# Side-chain edits in a minibinder against an MmcQ/YjbR family protein

A tryptophan on a β-strand marked the binding site of this MmcQ/YjbR family DNA-binding protein from Bacteroidota. The site also held methionines, charged residues and phenylalanine-bearing loops. No experimental data were used; all structures and binding effects were computed predictions.

Target sequence: MDIEQVRDCALALPGAYECFPFGKFPHAADVWVVKVEGKMFLMCDLADLPLRVDLKAGEQALFRMQQYRAVEKGFVNGWCCVLLEGDVPGQVLRGWLEDSYRRVLRGLPRRLREKYTLEE

Starting binder, 94 residues: SSEILTLDELKKKLMNFIIIMLDEMGDDPEYYKAMEEIESADPDELIEITKRAIEVIKRKSDEDPKFKKQSSEENIEFAEELIEQIKEAKKAKQ

Predicted complex (target, then binder):
């Protein structure tokens, strides 16, 4: 998947919205994020080529790194970094986008979480 | 990679680390202050900024039991390795 396909998949998720929340900082001006209920589930620095996306993976981060060459350790525990247009098939990456989104939803207070369907 | 990173690359790594930590642990004025300071930091200042980011993790982990101690320790280890990379970049420029 390229970045436009990633964007389309992420923004199709209920309540997802995109932004550049750190535009005033030169070292983060091109950091694009997708959030739900104010929490990030997808991050990409559009100035860093070749493009990579950062996703919440929880306990799966290590297994994903072992399975695919395009997957590296994220900047923070429980995140992973995925090289776009590498050895991760598009359907697999789509599933990881949806998993990251669901991980964010599961961490929300019940009042907010109940606004969303968490069906698998 | 064994490659020595540039100061600009290290600033980006620290910035991305802080961005995700803000999301994971919640807003903190010390993180926003760090983000402002990174732009103009020399290597010694960047080390100091990174050390202060570590102290935020320790404080939030102590204040709120929802933050797993092992996960906080792993994030601190990432930041400590970043400090070592900044020291290597500083030494290579001398």
């Amino acid at each position: 998947m390229d970045i436009e396909q990633v964007r389309d998949c992420a923004l199709a998720l209920p309540g997802a919205y995109e932004c550049f929340p750190f535009g005033k900082f030169p070292h983060a001006a091109d950091v694009w994020v997708v959030k739900v209920e104010g929490k990030m589930f997808l991050m990409c620095d559009l100035a860093d080529l070749p493009l990579r996306v950062d996703l919440k993976a929880g306990e799966q981060a290590l297994f994903r790194m072992q399975q695919y060459r395009a997957v590296e350790k994220g900047f923070v525990n429980g995140w992973c970094c995925v090289l776009l247009e590498g050895d991760v098939p598009g359907q697999v990456l789509r599933g990881w986008l949806e998993d990251s989104y669901r991980r964010v939803l599961r961490g929300l207070p019940r009042r907010l979480r109940e606004k969303y369907t968490l069906e698998e | 990679s064994s490659e020595i990173l540039t100061l600009d690359e290290l600033k980006k790594k620290l910035m991305n680390f802080i961005i995700i930590m803000l999301d994971e642990m919640g807003d903190d004025p010390e993180y926003y202050k760090a983000m402002e300071e990174i732009e103009s930091a020399d290597p010694d200042e960047l080390i100091e900024i990174t050390k202060r980011a570590i102290e935020v993790i320790k404080r939030k982990s102590d204040e709120d039991p929802k933050f797993k101690k092992q996960s906080s320790e792993e994030n601190i280890e990432f930041a400590e390795e970043l400090i070592e990379q900044i020291k290597e970049a500083k030494k290579a420029k001398q």

The binder's first helix lay across the site, flanked by helices 2 and 5. Each variant was compared with the template, the best design up to that point, and its edits were discarded unless stated otherwise. All edited residues belonged to the binder.

## 1. Asn16→Thr/Ile20→Asn

In silico, Asn16→Thr/Ile20→Asn sharply lowered affinity. Thr16 kept the existing contacts, but Asn20 touched only target Val76, whereas isoleucine had also reached Met43, Phe75 and Trp79. A polar amide probably suited this hydrophobic patch poorly. Binder Glu24 also lost its salt bridge to target Lys56.

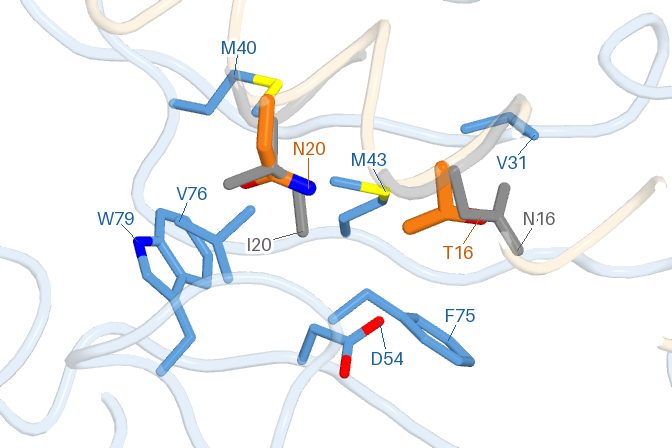
Asn16→Thr/Ile20→Asn near target Met43, Phe75, Val76 and Trp79, with old side chains gray, new ones orange and target residues blue. These views use one predicted model apiece and draw its polar contacts as dashes; the discussion ignores those that don't recur across predictions.

## 2. Lys12→Asn/Glu39→Val

With Lys12→Asn/Glu39→Val, predicted association deteriorated. Asn12 only grazed the target. Val39 still rested against target Pro26 but could not reproduce the glutamate's hydrogen bond to target His27, which also lost its bond to binder Asp8.

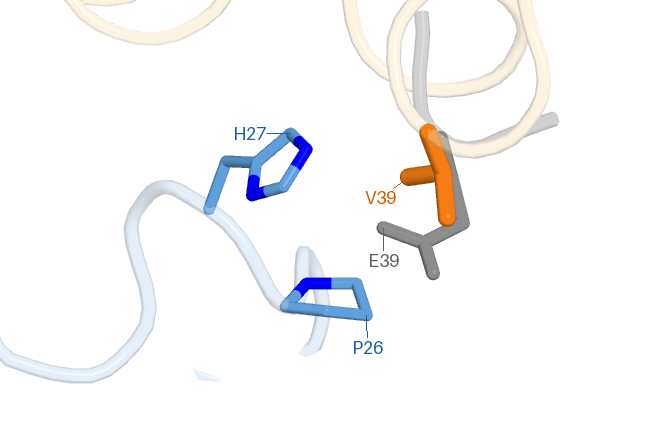
Glu39→Val beside target Pro26 and His27.

## 3. Lys12→Arg/Met21→Tyr/Glu24→Lys/Glu39→Phe

Lys12→Arg/Met21→Tyr/Glu24→Lys/Glu39→Phe was highly unfavorable for modelled binding. Arg12 gained a salt bridge to target Asp45, Tyr21 stayed on target Val76, and Phe39 lay against target Pro26 and His27. Charge reversal at position 24, however, removed the bonds to target Lys56 and Trp79, plausibly outweighing the gain.

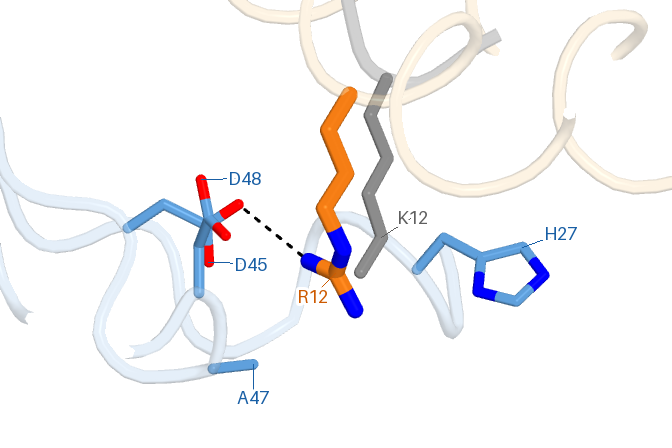
Lys12→Arg near target His27, Asp45 and Asp48.

## 4. Lys11→Ser/Ile19→Val/Ile20→Lys/Glu24→Asp

For this binder, Lys11→Ser/Ile19→Val/Ile20→Lys/Glu24→Asp greatly hindered predicted binding. The pose shifted, and the shorter Ser11 and Asp24 had no stable partners. Val19 exchanged target Val31 for Met43. Lys20 paired with target Asp54 but left Met43 and Phe75, apparently a poor trade.

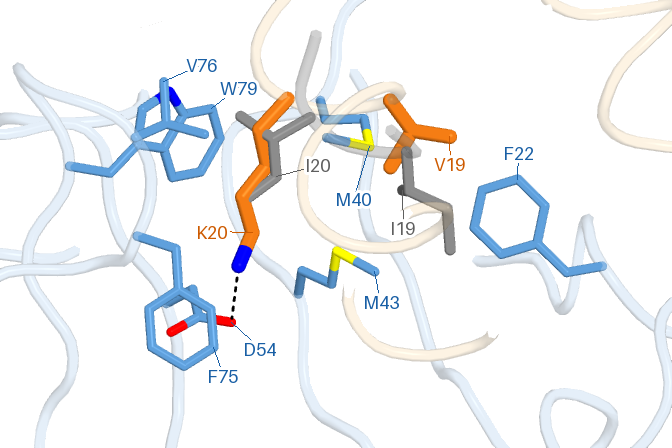
Ile19→Val/Ile20→Lys among target Phe22, Met40, Asp54 and Trp79.

## 5. Lys13→Phe/Asp23→Glu/Met35→Tyr/Asn75→Leu

For the Lys13→Phe/Asp23→Glu/Met35→Tyr/Asn75→Leu variant, computed binding strength shrank drastically. No reliable pose emerged, so the cause remained unclear. In the template, binder Asp23 and Asn75 had hydrogen-bonded to the target backbone at Met40 and Asn77, respectively.

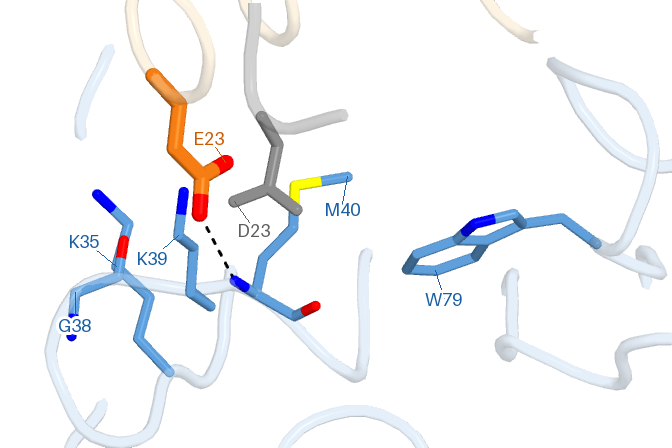
Asp23→Glu near target Lys39 and Met40.

## 6. Glu24→Asp/Glu39→Met

In silico, Glu24→Asp/Glu39→Met lowered affinity. Asp24 retained the hydrogen bond to target Trp79 but not the bridge to Lys56, probably because it was one methylene too short. Met39 touched target His27 without hydrogen bonding, and binder Asp8 and Lys11 lost that histidine.

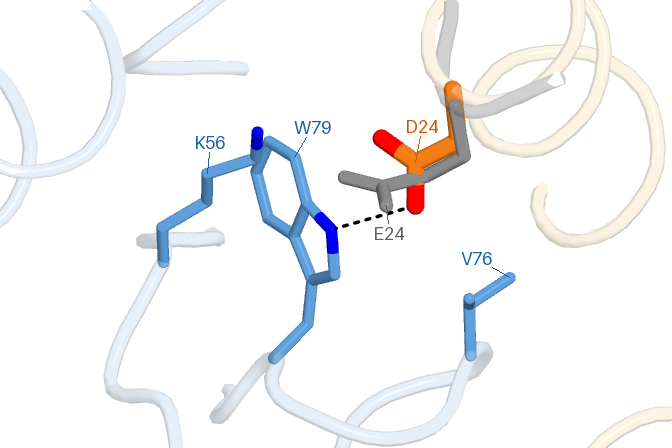
Glu24→Asp near target Lys56 and Trp79.

## 7. Lys11→Arg/Glu24→Lys

With Lys11→Arg/Glu24→Lys, modelled association deteriorated severely. Arg11 preserved the contact with target His27, although binder Asp8 lost its bond there. Lys24 replaced an acid with a cation near target Lys56 and bonded to neither it nor Trp79, making this edit the likelier cause.

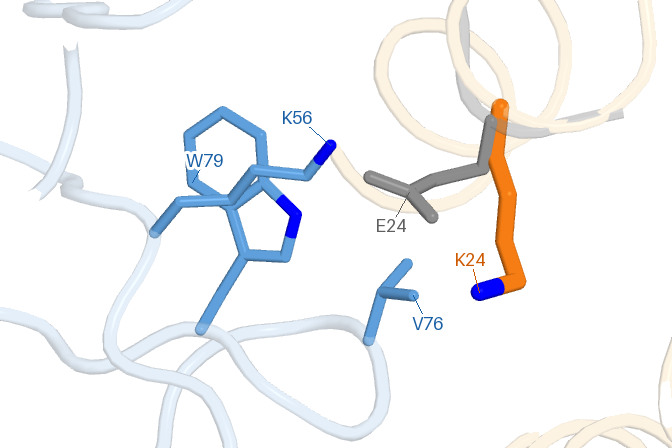
Glu24→Lys near target Lys56, Val76 and Trp79.

## 8. Lys12→Leu/Asn16→Ile/Glu24→Ala/Glu39→Lys

Lys12→Leu/Asn16→Ile/Glu24→Ala/Glu39→Lys was predicted to be very unfavorable for binding. The binder could not be placed with confidence. Alanine lacked the carboxylate that had engaged target Lys56 and Trp79, but no single edit could be blamed.

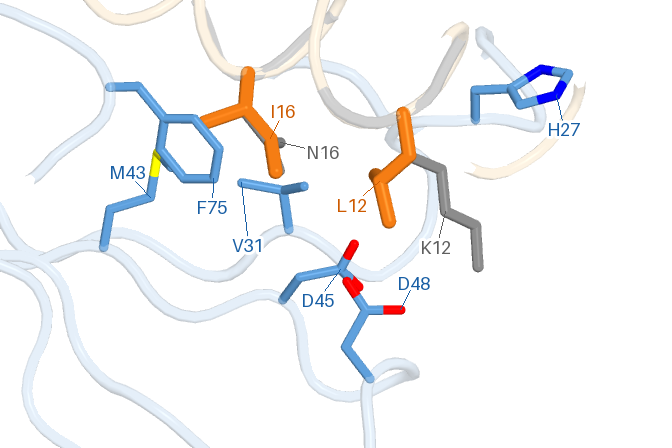
Lys12→Leu/Asn16→Ile, overlaid on the template's pose, near target His27, Met43, Asp45 and Phe75.

## 9. Ile19→Val/Met21→Phe

For this binder, Ile19→Val/Met21→Phe strongly hindered computed binding. Val19 kept target Phe22 but lost Val31 and Met40, while Phe21 only brushed target Val76, against which methionine had rested. Although valine was just one carbon smaller than isoleucine, it appeared to underfill this hydrophobic surface.

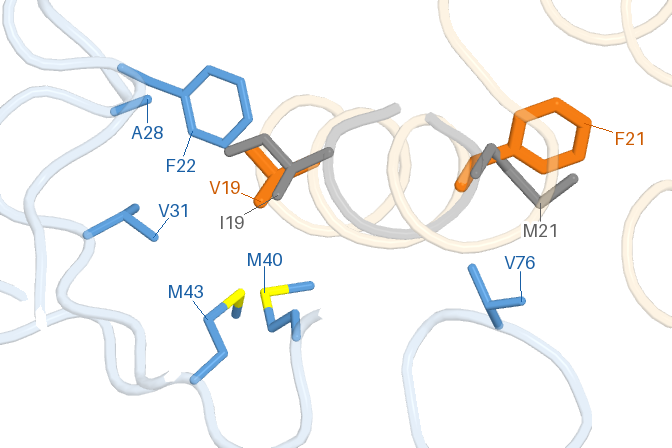
Ile19→Val/Met21→Phe near target Phe22, Val31, Met40 and Val76.

## 10. Phe17→Met/Met21→Phe/Asp23→Ser/Glu39→Phe

For the Phe17→Met/Met21→Phe/Asp23→Ser/Glu39→Phe variant, predicted binding strength shrank. Met17 made only glancing contact, Phe21 lay on target Val76, and Phe39 on target Pro26 and His27. Ser23 lost the aspartate's hydrogen bonds to target Lys39 and Met40, perhaps for lack of reach.

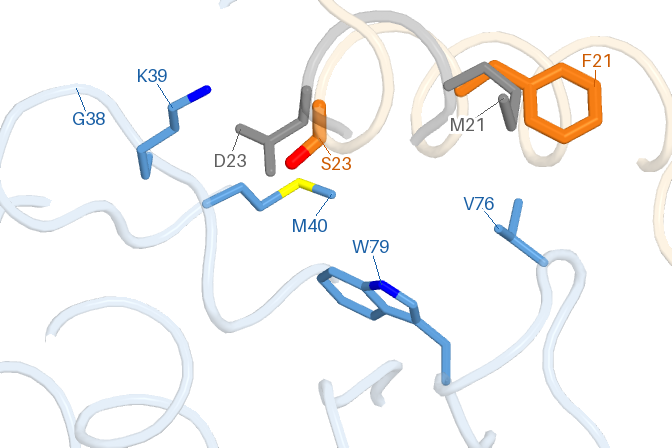
Met21→Phe/Asp23→Ser near target Lys39, Met40 and Val76.

## 11. Asp8→Asn/Glu24→Arg

In silico, Asp8→Asn/Glu24→Arg lowered affinity substantially. Asn8 gave up the hydrogen bond to target His27. Arg24 bonded to the backbone of target Asn77 instead of to Lys56 and Trp79, again suggesting that a cation could not stand in for the glutamate.

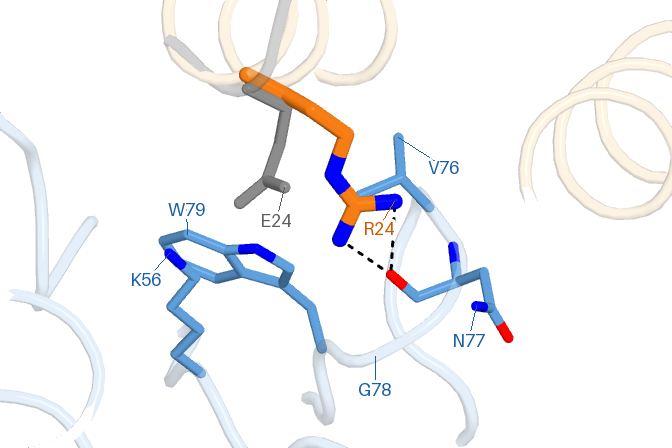
Glu24→Arg near target Lys56, Asn77 and Trp79.

## 12. Lys12→Ile/Asp23→Phe/Glu24→Arg/Glu39→Lys

With Lys12→Ile/Asp23→Phe/Glu24→Arg/Glu39→Lys, predicted association deteriorated steeply. The resulting pose was too uncertain to interpret. Removing the adjacent acids at binder positions 23 and 24 may have dismantled the polar anchor at target Lys39, Met40 and Lys56.

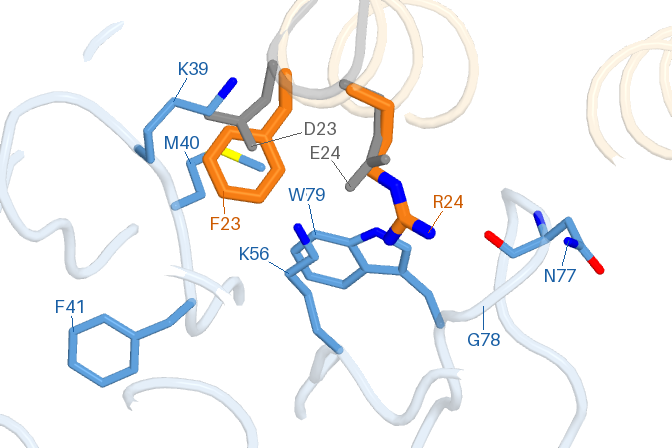
Asp23→Phe/Glu24→Arg, overlaid on the template's pose, near target Lys39, Met40, Lys56 and Trp79.

## 13. Lys12→Thr/Ile19→Trp/Ile20→Trp/Glu36→Ile

Lys12→Thr/Ile19→Trp/Ile20→Trp/Glu36→Ile was strongly unfavorable for computed binding. No dependable complex was obtained. Both isoleucines had sat at the center of the interface, where bulky indole rings possibly could not fit.

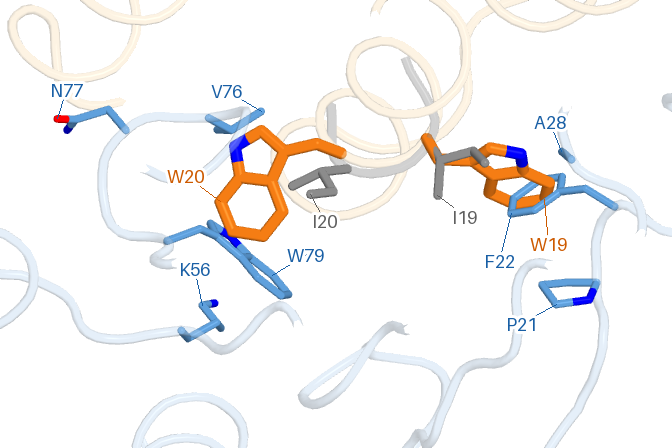
Ile19→Trp/Ile20→Trp, overlaid on the template's pose, near target Phe22, Val76 and Trp79.

## 14. Met15→Leu/Asn16→Gln/Ile20→Met/Met35→Phe

For this binder, Met15→Leu/Asn16→Gln/Ile20→Met/Met35→Phe markedly hindered modelled binding. Leu15, Gln16 and Phe35 kept their predecessors' partners, and Met20 exchanged target Phe75 for Met40. Binder Asp8 and Lys11 lost target His27, although Phe35 gained a backbone hydrogen bond to it. These modest changes did not explain so large a decline.

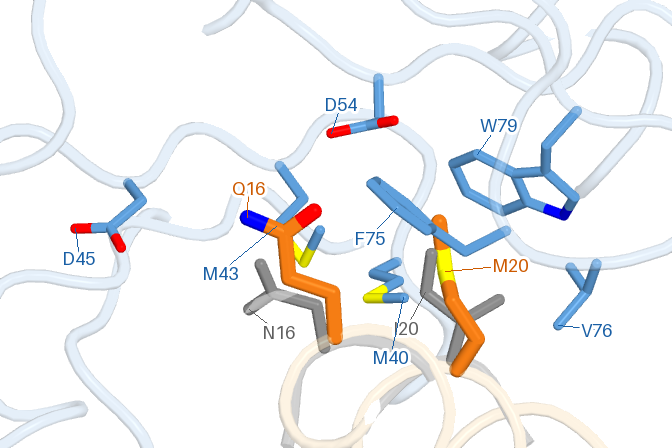
Asn16→Gln/Ile20→Met among target Met40, Met43, Phe75 and Trp79.

## 15. Asn16→Lys/Ser71→Gly

For the Asn16→Lys/Ser71→Gly variant, predicted binding strength grew, and it became the template. Lys16 kept the packing against target Met43 and Phe75 and added salt bridges to Asp45 and Asp48. Its long chain and terminal charge seemed suited to a hydrophobic patch bordered by acids. Gly71 lost serine's hydrogen bond to target Asn77, making lysine the more plausible, though unproven, source of the gain.

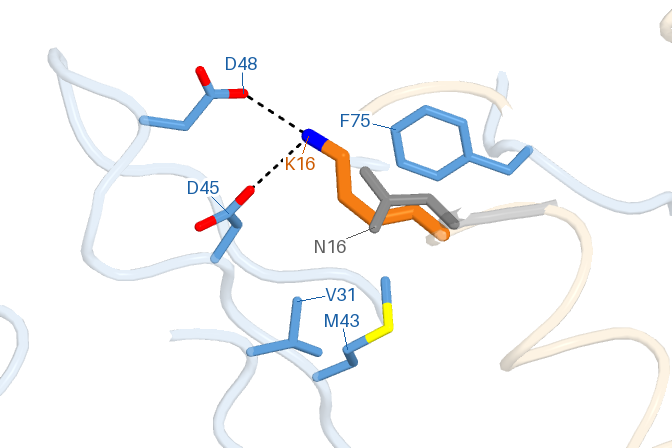
Asn16→Lys near target Met43, Asp45, Asp48 and Phe75.

## 16. Lys16→His/Ala79→Leu

In silico, Lys16→His/Ala79→Leu left affinity about unchanged, and the template was retained. His16 kept the packing and replaced the salt bridges with a hydrogen bond to target Asp45, suggesting that a full positive charge was not essential. Binder position 79 made no lasting contact in either design.

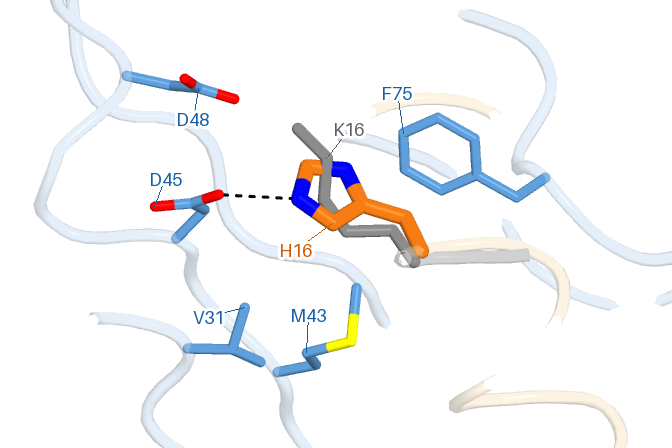
Lys16→His near target Met43, Asp45, Asp48 and Phe75.

## 17. Met15→Leu/Leu22→Phe

With Met15→Leu/Leu22→Phe, computed association deteriorated. Leu15 kept target His27 but lost Phe25 and Ala28. The new binder phenylalanine failed to keep leucine's contact with target Phe22, and binder Ile19 lost target Val31. The larger ring may have disturbed the central packing.

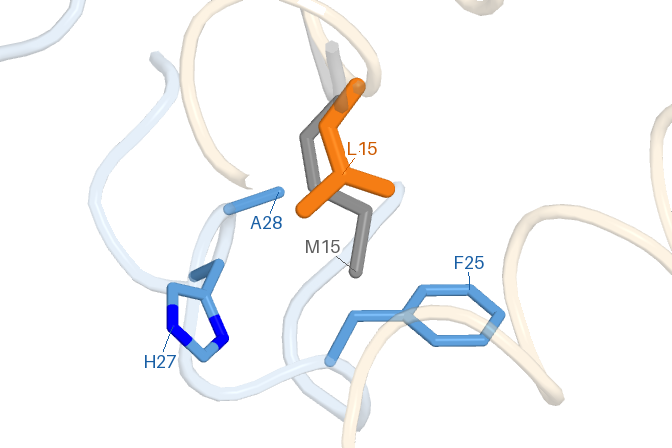
Met15→Leu near target Phe25, His27 and Ala28.

## 18. Met35→Glu/Glu39→Tyr

Met35→Glu/Glu39→Tyr was very unfavorable for predicted binding. Glu35 placed a charge against target Phe22 and Phe25, probably a costly substitute for methionine. Tyr39 touched target Pro26 and His27 without the former hydrogen bonds, and binder Asp8, Lys11 and Lys12 all lost that histidine.

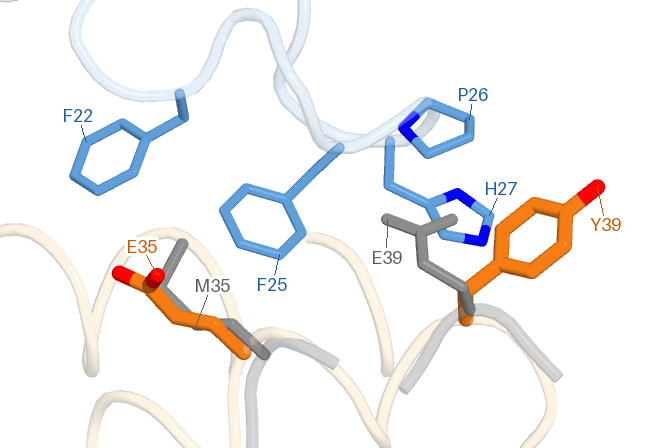
Met35→Glu/Glu39→Tyr beside target Phe22, Phe25, Pro26 and His27.

## 19. Met15→Thr/Phe17→His/Asp23→Asn/Glu39→Pro

For this binder, Met15→Thr/Phe17→His/Asp23→Asn/Glu39→Pro helped modelled binding, and all four edits were kept. His17 traded packing on target Val76 for a hydrogen bond to the Phe75 backbone. Asn23 preserved the bonds to target Lys39 and Met40 without a charge. Thr15 touched only target His27, and Pro39 lay against Pro26 and His27 without hydrogen bonding. Binder Ile19 and Ile20 gained target Met43 and Met40, respectively, so closer central packing may have contributed, but no edit was tested alone.

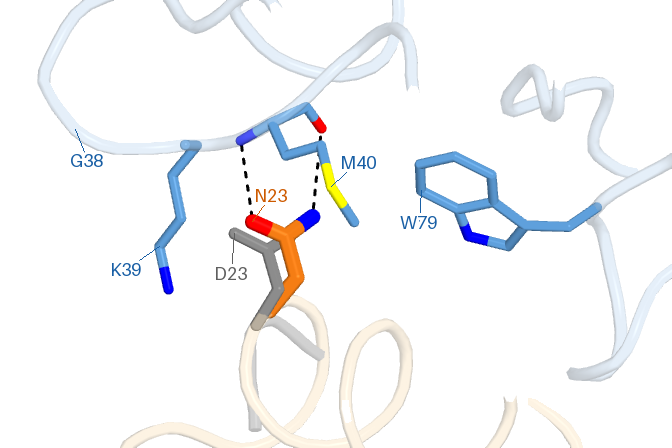
Asp23→Asn near target Lys39 and Met40.

## Final design and requirements of the site

The best design combined the edits of variants 15 and 19. It was predicted to bind better than the starting binder, with a confidently modelled interface.

Final sequence: SSEILTLDELKKKLTKHIIIMLNEMGDDPEYYKAMEEIPSADPDELIEITKRAIEVIKRKSDEDPKFKKQGSEENIEFAEELIEQIKEAKKAKQ

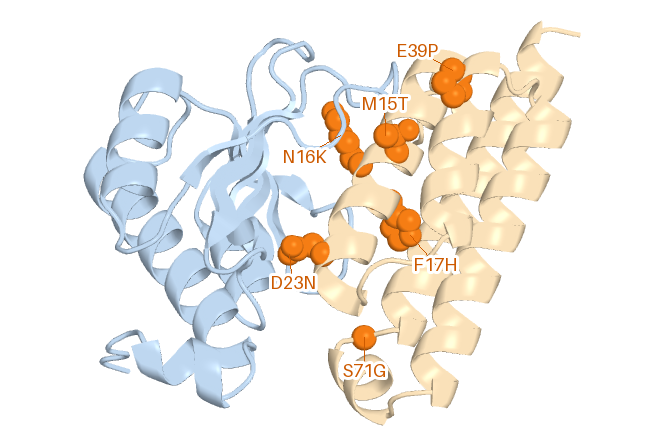
The final complex, with the target pale blue, the binder pale orange and side chains that differ from the start as orange spheres.

Because edits always came in groups, preferences at single positions remained inferences. The predictions favored isoleucines at binder positions 19 and 20, covering target Phe22, Val31, Met40, Met43, Phe75, Val76 and Trp79. Binder Leu22 and Met35 extended this hydrophobic core along the target's Phe22–Phe25 loop.

Around the core, they favored glutamate at binder position 24 to reach target Lys56, asparagine or aspartate at 23 for the target Met40 backbone, and lysine or histidine at 16 to engage target Asp45. Histidine at 17 and proline at 39 were compatible with improvement, and hydrogen bonds to target His27 appeared dispensable.

The predictions argued against smaller, polar or bulky replacements for the central isoleucines, a shortened or positive side chain at binder position 24, and a charge at 35.